# Designing a minibinder for a pentapeptide repeat protein

The target is a pentapeptide repeat-containing protein from a Chloroflexota bacterium.

Target sequence: MIDSKKIIYKGKKAVDEWITNHPDQRLDLSNLRFDKYDFKGWRLSRSIFNNASFIDCNFSEADISEISALNTNFSGCDFNNASLNRSNFSGSNCTGADFTNAWLYRCNFSGADLSNANFHLATTHKVKWPNDIILK

Starting binder sequence: SMLKYLLKLARKLYKKFGKKLPAHIEAGFRTLIEVAAAGNKDDAKALAKQLARSLAQSKSPGVKEQKKDPDHDSFVKAQKKVAASQ

Computed backbone of the complex, before any changes:
């Protein structure tokens, strides 16, 4: 069904209500495309972003902790002060993204493209970095 | 001491305010509480430092008048204390 995918377009309040009313479900944003959308301060924890595109979107001050963002395009995104704790960005495109002051505790960036990304003052404790491999 | 103070504050505010907190602050409190409960002291210290920075950098969320909510006042006071200690 596509109910949760429709919710994202109804705005922050609708998303908040959906998550509150569906505590055993994860908001599904997979395969969606956003260009320059404003998610500042949104609560999207545990959501599924897989294979989506969020080019030049604003996630500053958002809660995007514990998300699944496999093979997701975040090029040019603003993550200033966002919480990404325990999120999986494997294979993602984060080129030019701004993680200034972001919370990246235990984030997984394996295979991600972090070219020109900014991590100034980010909490990077136990981050799994791209090419943090035992080239083995 | 900073960790103990922030952890006590986080538990109190998270319990009383929950989703009334700014999203990234709520997430930070939640993660710190969980990590501390698991006994990961080094991880908790790293998270507490980030939380302190975030609280010090927050613009006043104290939109006036949520009906003089005392727990809101406690949150605002904690922000000011962290800012002064930085």
């Amino acid at each position: 069904m596509i109910d949760s995918k429709k919710i994202i377009y109804k705005g922050k309040k609708a998303v908040d209500e959906w998550i509150t009313n569906h505590p055993d479900q994860r908001l599904d944003l997979s395969n969606l495309r956003f260009d320059k959308y404003d998610f500042k301060g949104w609560r999207l924890s545990r959501s599924i972003f897989n294979n989506a595109s969020f080019i030049d979107c604003n996630f500053s001050e958002a809660d995007i902790s514990e998300i699944s963002a496999l093979n997701t395009n975040f090029s040019g995104c603003d993550f200033n002060n966002a919480s990404l704790n325990r999120s999986n960005f494997s294979g993602s495109n984060c080129t030019g993204a701004d993680f200034t002051n972001a919370w990246l505790y235990r984030c997984n960036f394996s295979g991600a493209d972090l070219s020109n990304a900014n991590f100034h003052l980010a909490t990077t404790h136990k981050v799994k970095w791209p090419n943090d491999i035992i080239l083995k | 001491s900073m960790l103990k103070y922030l952890l006590k504050l986080a538990r109190k505010l998270y319990k009383k305010f929950g989703k009334k907190l700014p999203a990234h602050i709520e997430a930070g409190f939640r993660t710190l509480i969980e990590v501390a409960a698991a006994g990961n002291k080094d991880d908790a210290k790293a998270l507490a430092k980030q939380l302190a920075r975030s609280l010090a950098q927050s613009k006043s969320p104290g939109v006036k008048e949520q009906k003089k909510d005392p727990d809101h006042d406690s949150f605002v006071k904690a922000q000011k204390k962290v800012a002064a200690s930085q």

All structures and binding outcomes here are computed, and none has been measured.

## The helical face and its neighboring loop

Trial 1. What happens when the starting binder, the first reference, has glutamate 34 changed to tyrosine and aspartate 43 to asparagine?

Prediction: A large predicted loss. Binder Tyr34 trades a salt bridge to target Arg86 for a hydrogen bond. Binder Asp43 bridges to target Arg106 and Lys126 and hydrogen-bonds to Tyr105 and His125, whereas Asn43 merely rests against Tyr105, and the binder shifts. Removing an acid from this basic patch probably contributes.

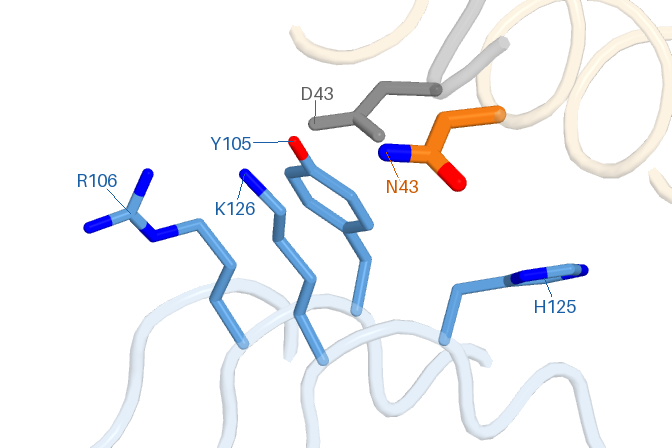
Aspartate 43 to asparagine beside target Tyr105, Arg106, His125 and Lys126, with the old side chain gray, the new one orange and target residues blue. The close-ups each come from a single predicted structure, whose polar contacts are dashed; the text follows the consensus of the predictions, so the two can differ.

Trial 2. How does the binder fare with proline 22 to tryptophan and alanine 23 to glycine?

Prediction: It is a far poorer predicted binder, with no reliable placement on the target. In the reference, Pro22 grazes target Arg43 and Ala23 lies against it. Losing a rigid proline while adding a flexible glycine may loosen the turn into helix 2.

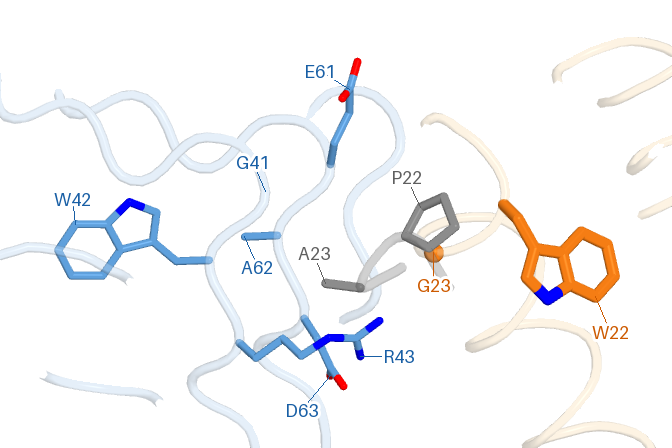
Proline 22 to tryptophan and alanine 23 to glycine near target Arg43.

Trial 3. What follows from changing glycine 28 to isoleucine and arginine 30 to serine in helix 2?

Prediction: The pair is expected to reduce affinity. Binder Ile28 gains contact with target Trp103, but Ser30 loses arginine's salt bridge to target Asp63 and hydrogen bond to Ser65, and the binder moves. The added nonpolar contact apparently cannot compensate.

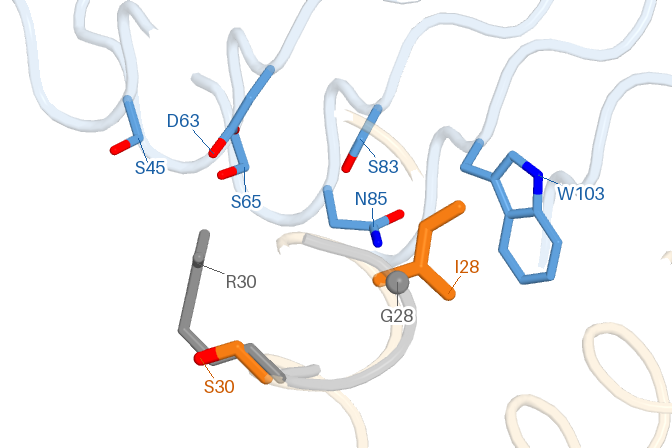
Glycine 28 to isoleucine and arginine 30 to serine, with target Asp63, Ser65 and Trp103.

Trial 4. What is the effect of threonine 31 to glutamine with aspartate 71 to asparagine?

Prediction: These mutations are predicted to boost binding, and both enter the reference. Binder Gln31 still lies against target Asn85 and Tyr105, but its hydrogen bond moves from Asn85 to Arg86. In helix 5, Asn71 newly meets target Tyr37 and Asp38, bonding to the latter's backbone. A neutral amide may approach that acid more easily, though neither mutation is tested alone.

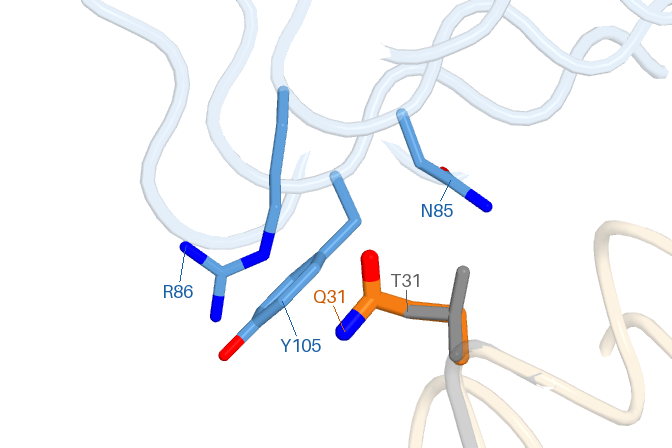
Threonine 31 to glutamine beside target Asn85, Arg86 and Tyr105.

Trial 5. How do leucine 21 to phenylalanine and leucine 47 to tryptophan compare with the reference?

Prediction: The variant is far inferior by the score, and its bound arrangement is uncertain. In the reference, loop residue Leu21 makes a backbone hydrogen bond to target Arg43, while Leu47 in helix 3 nestles against target Trp103 and Tyr105. Larger rings may fit poorly at either site.

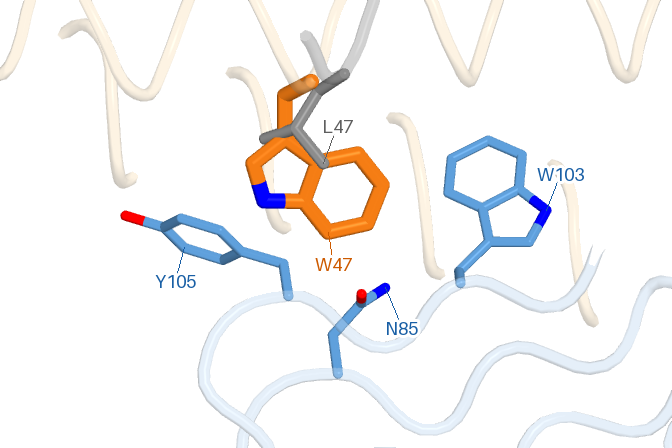
Leucine 47 to tryptophan near target Asn85, Trp103 and Tyr105.

## The charged side of helix 2

Trial 6. What comes of histidine 24 to asparagine and glutamate 26 to histidine?

Prediction: A predicted loss. Binder Asn24 preserves much of histidine's contact with target Glu61, but His26 gives up the salt bridge to target Arg43, and some helix 5 contacts disappear. Histidine, usually neutral, is probably a weak substitute for an acid facing arginine.

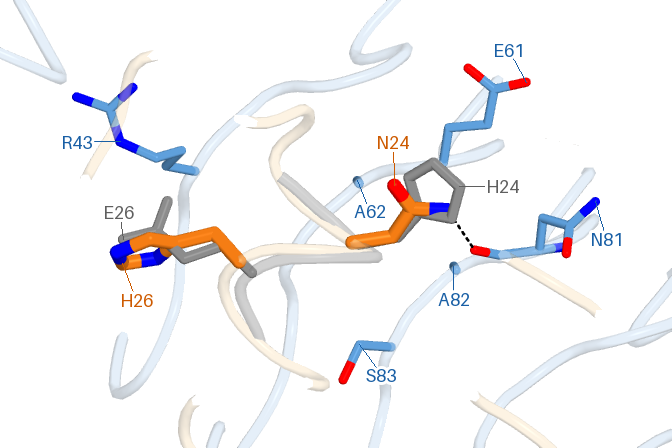
Histidine 24 to asparagine and glutamate 26 to histidine, with target Arg43, Glu61 and Asn81.

Trial 7. How does the design respond to leucine 21 to lysine and glutamate 26 to methionine?

Prediction: It becomes a poorer predicted binder. Target Arg43 loses both its backbone hydrogen bond from binder position 21 and its salt bridge from position 26. Removing a negative charge and adding a positive one likely makes this region less welcoming to arginine.

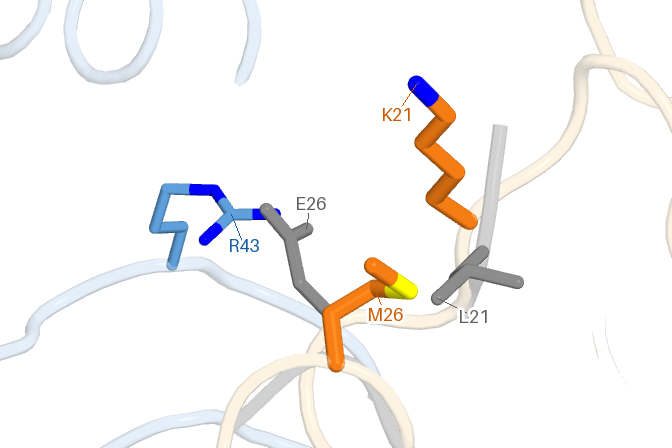
Leucine 21 to lysine and glutamate 26 to methionine around target Arg43.

Trial 8. What results from glutamate 34 to lysine together with lysine 41 to leucine?

Prediction: The combination is expected to enhance affinity and becomes the reference. Binder Glu34 only brushes target Arg86, whereas Lys34 forms a salt bridge with target Glu66, despite Arg86's positive charge nearby. Binder position 41 has no lasting contact either way, and helix 5 contacts gained in trial 4 fall away. The new charge pair is a plausible cause, but Leu41 could act indirectly.

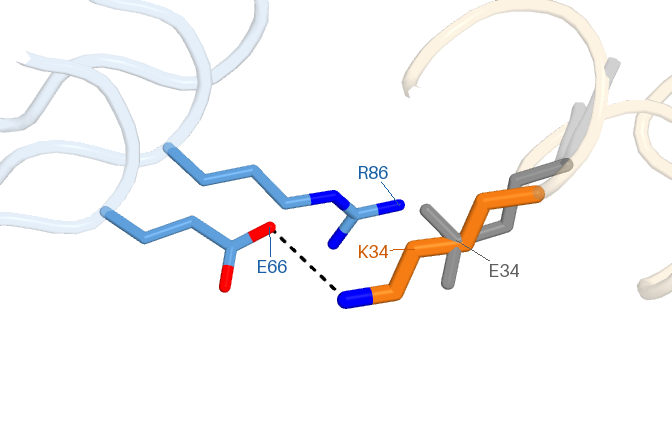
Glutamate 34 to lysine beside target Glu66 and Arg86.

## Helix 3, the aromatic patch and the Arg43 edge of the target

Trial 9. What do leucine 47 to phenylalanine and leucine 51 to arginine do in helix 3?

Prediction: They are predicted to diminish binding sharply, and no dependable complex emerges. Both reference leucines cover target Trp103, with Leu47 also reaching Tyr105. A rigid ring and a charged side chain may disrupt this hydrophobic fit.

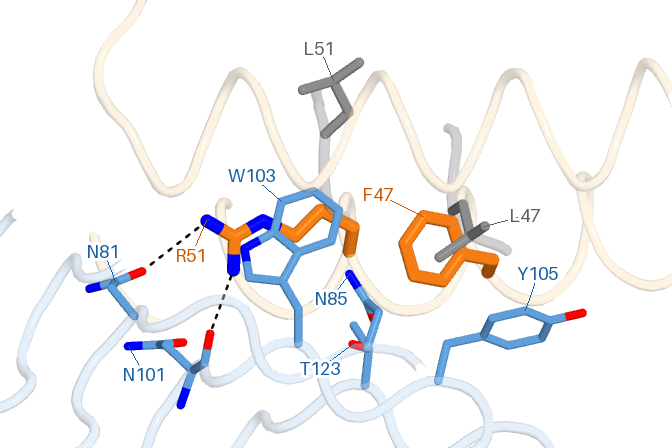
Leucine 47 to phenylalanine and leucine 51 to arginine near target Trp103 and Tyr105.

Trial 10. Where do lysine 19 to proline and glutamine 50 to alanine leave the design?

Prediction: It is inferior by the score. Binder Ala50 still touches target Trp103 and Thr123 but lacks glutamine's hydrogen bonds to Thr123 and the Asn101 backbone. Binder position 19 hardly engages the target either way, although proline could also disturb helix 1.

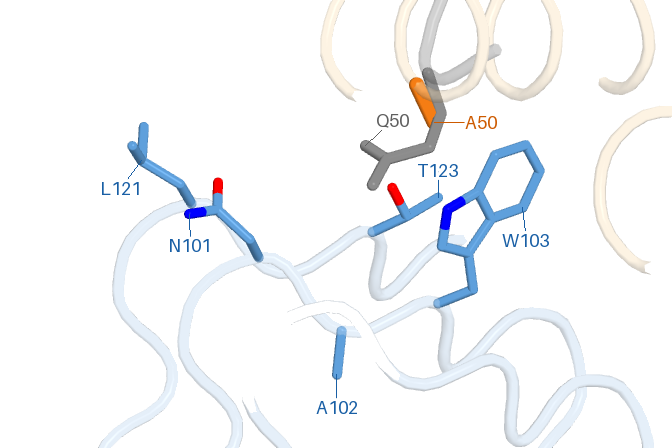
Glutamine 50 to alanine beside target Asn101, Trp103 and Thr123.

Trial 11. What if aspartate 43 to asparagine is paired with glutamine 57 to glutamate?

Prediction: The predicted loss is large, and the binder cannot be placed with confidence. Reference Asp43 bonds to target Tyr105, His125 and Lys126, while Gln57 only skims target Asn81 and Asn101. Both trials containing Asn43 fare badly, suggesting that the charge matters, though each includes another mutation.

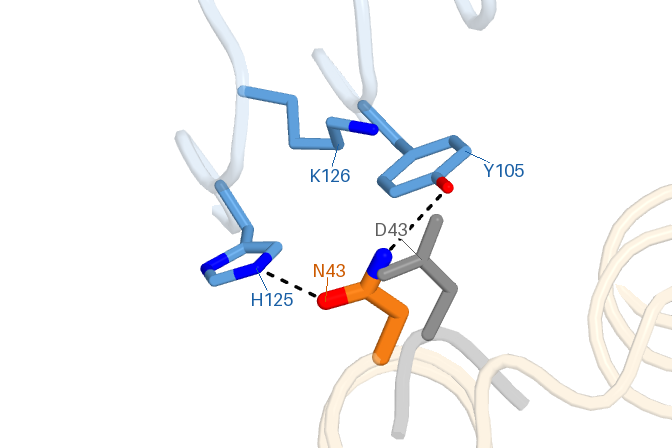
Aspartate 43 to asparagine near target Tyr105, His125 and Lys126.

Trial 12. How do lysine 19 to methionine and leucine 21 to phenylalanine affect the binder?

Prediction: They are expected to reduce affinity greatly. Binder Met19 loses only glancing contacts with target Thr20 and Arg43, and Phe21 keeps the backbone hydrogen bond to Arg43. The contacts do not explain so large a drop.

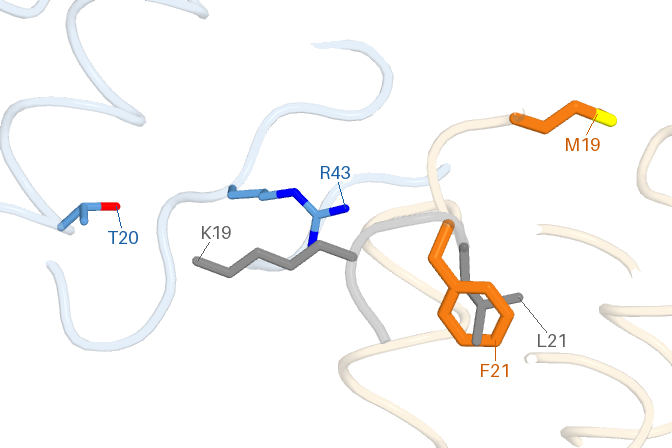
Lysine 19 to methionine and leucine 21 to phenylalanine, with target Thr20 and Arg43.

Trial 13. What is the outcome of histidine 24 to glutamine with leucine 47 to phenylalanine?

Prediction: This is a much poorer predicted binder. Binder Gln24 stays against target Glu61 and Ala82 but leaves Asn81. Binder Phe47 adds target Asn85 to its aromatic neighbors, while binder Gln31, Gln50 and Ser54 lose contacts with target Tyr105, Thr123 and Trp103, respectively. The ring may unsettle its surroundings, despite new hydrogen bonds from helix 2.

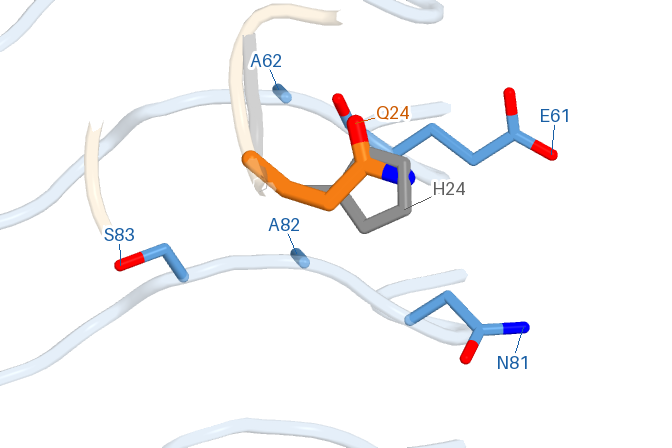
Histidine 24 to glutamine beside target Glu61, Asn81 and Ala82.

## The start and middle of helix 2

Trial 14. What happens with glutamate 26 to aspartate and glutamine 31 to methionine?

Prediction: The pair is predicted to diminish binding. Binder Asp26 retains the salt bridge to target Arg43, but Met31 loses the hydrogen bond to target Arg86, and binder Arg30 no longer bridges to target Asp63. These polar losses may outweigh new contacts from binder Phe75 and Ala78.

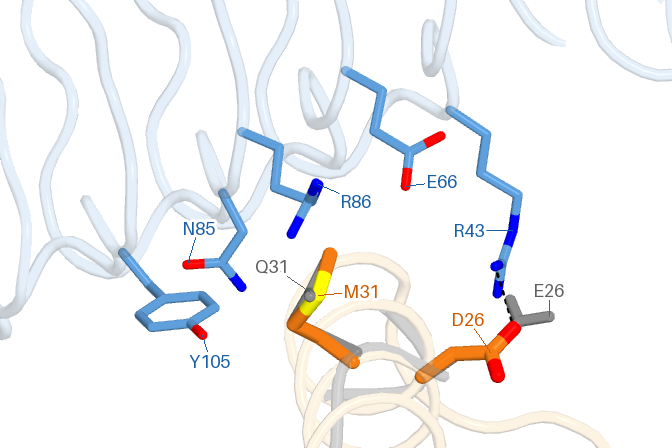
Glutamate 26 to aspartate and glutamine 31 to methionine, with target Arg43, Asn85, Arg86 and Tyr105.

Trial 15. How does the design fare with alanine 23 to valine and arginine 53 to lysine?

Prediction: By the score, it is inferior. Binder Val23 reaches beyond target Arg43 to Gly41, Ala62 and Asp63, but binder Leu21 loses its backbone bond to Arg43. Binder Lys53 preserves the hydrogen bond to target Leu121's backbone. Branched valine may crowd the start of helix 2.

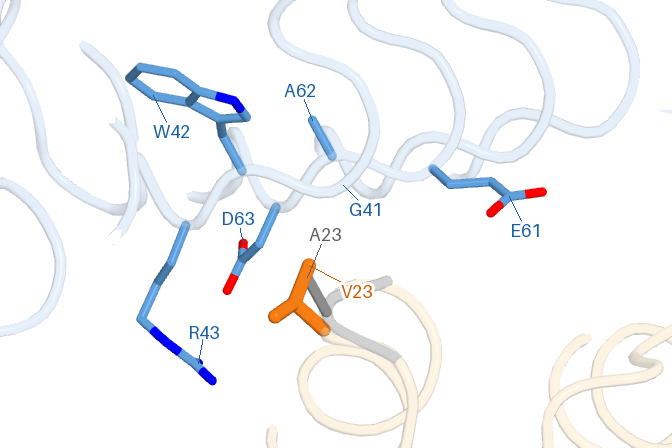
Alanine 23 to valine among target Gly41, Arg43, Ala62 and Asp63.

Trial 16. What follows from glutamine 31 to threonine and glutamine 79 to leucine?

Prediction: A predicted gain, and both mutations join the reference. Restored binder Thr31 hydrogen-bonds to target Asn85 in place of Arg86, while position 79 in helix 5 remains without a stable contact. Binder Asp42 and Gln50 gain hydrogen bonds to target His125 and the Ala102 backbone, respectively, though binder Ser54 loses its bond to target Trp103. Opposite swaps at position 31 accompany gains here and in trial 4, so the partner mutations or the context may decide the result.

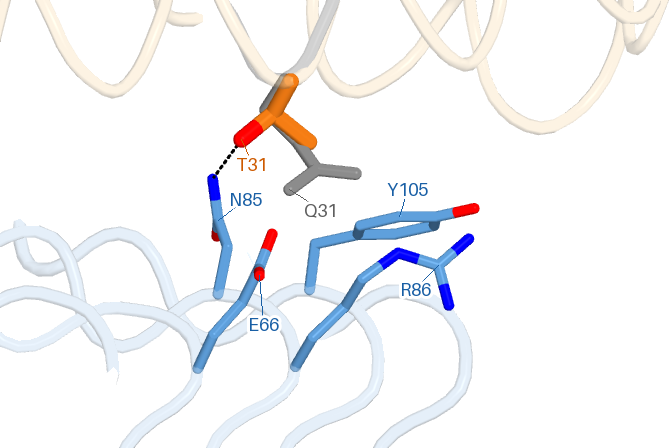
Glutamine 31 to threonine beside target Asn85, Arg86 and Tyr105.

Trial 17. What is the effect of proline 22 to glycine and alanine 23 to glutamate?

Prediction: They are expected to reduce affinity. Binder Glu23 forms a salt bridge with target Lys12 but approaches the acidic Asp16 and Asp63. Binder Gly22 loses proline's light contact with target Arg43, and Leu21 loses its backbone bond there. Charge repulsion and a looser loop may both contribute.

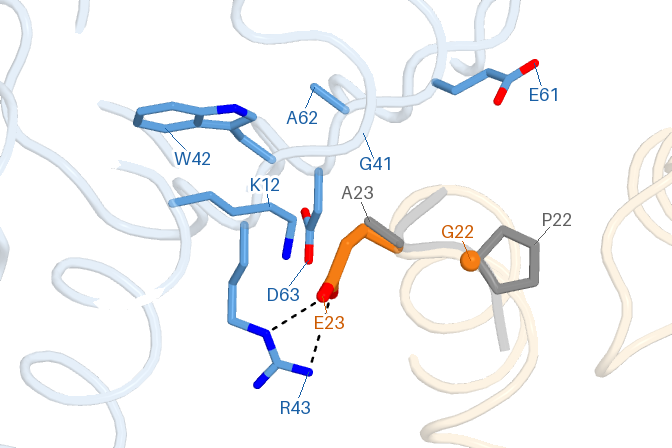
Proline 22 to glycine and alanine 23 to glutamate near target Lys12, Arg43 and Asp63.

## The whole interface

The best design is the reference from trial 16, a far better predicted binder than the start, with a confidently modelled interface. It carries glutamate 34 to lysine, lysine 41 to leucine, aspartate 71 to asparagine and glutamine 79 to leucine.

Final binder sequence: SMLKYLLKLARKLYKKFGKKLPAHIEAGFRTLIKVAAAGNLDDAKALAKQLARSLAQSKSPGVKEQKKDPNHDSFVKALKKVAASQ

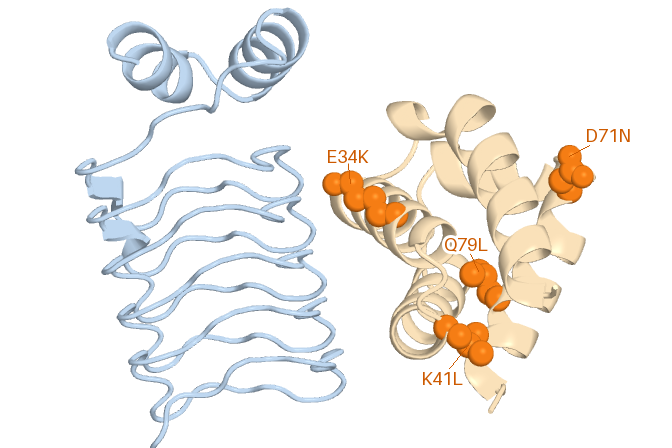
The final complex, with the target pale blue, the binder pale orange and side chains that differ from the start as orange spheres.

In binder helix 3, the predictions favor leucines at 47 and 51 over target Trp103, with Leu47 also meeting Tyr105. Around them, they favor an acid at 43 facing target Arg106, His125 and Lys126, and a hydrogen-bonding glutamine at 50 beside target Thr123.

Along helix 2, they favor complementary charges: binder Glu26 for target Arg43, binder Arg30 for target Asp63 and binder Lys34 for target Glu66. A polar side chain at binder position 31, His24, a small Ala23 and the Leu21 and Pro22 loop complete the preferred surface.

Because the mutations come in pairs, these preferences are inferences. The predictions argue against aromatic bulk at binder positions 21 and 47, larger side chains at 23, replacing Pro22, and removing the charges at 26, 30 or 43.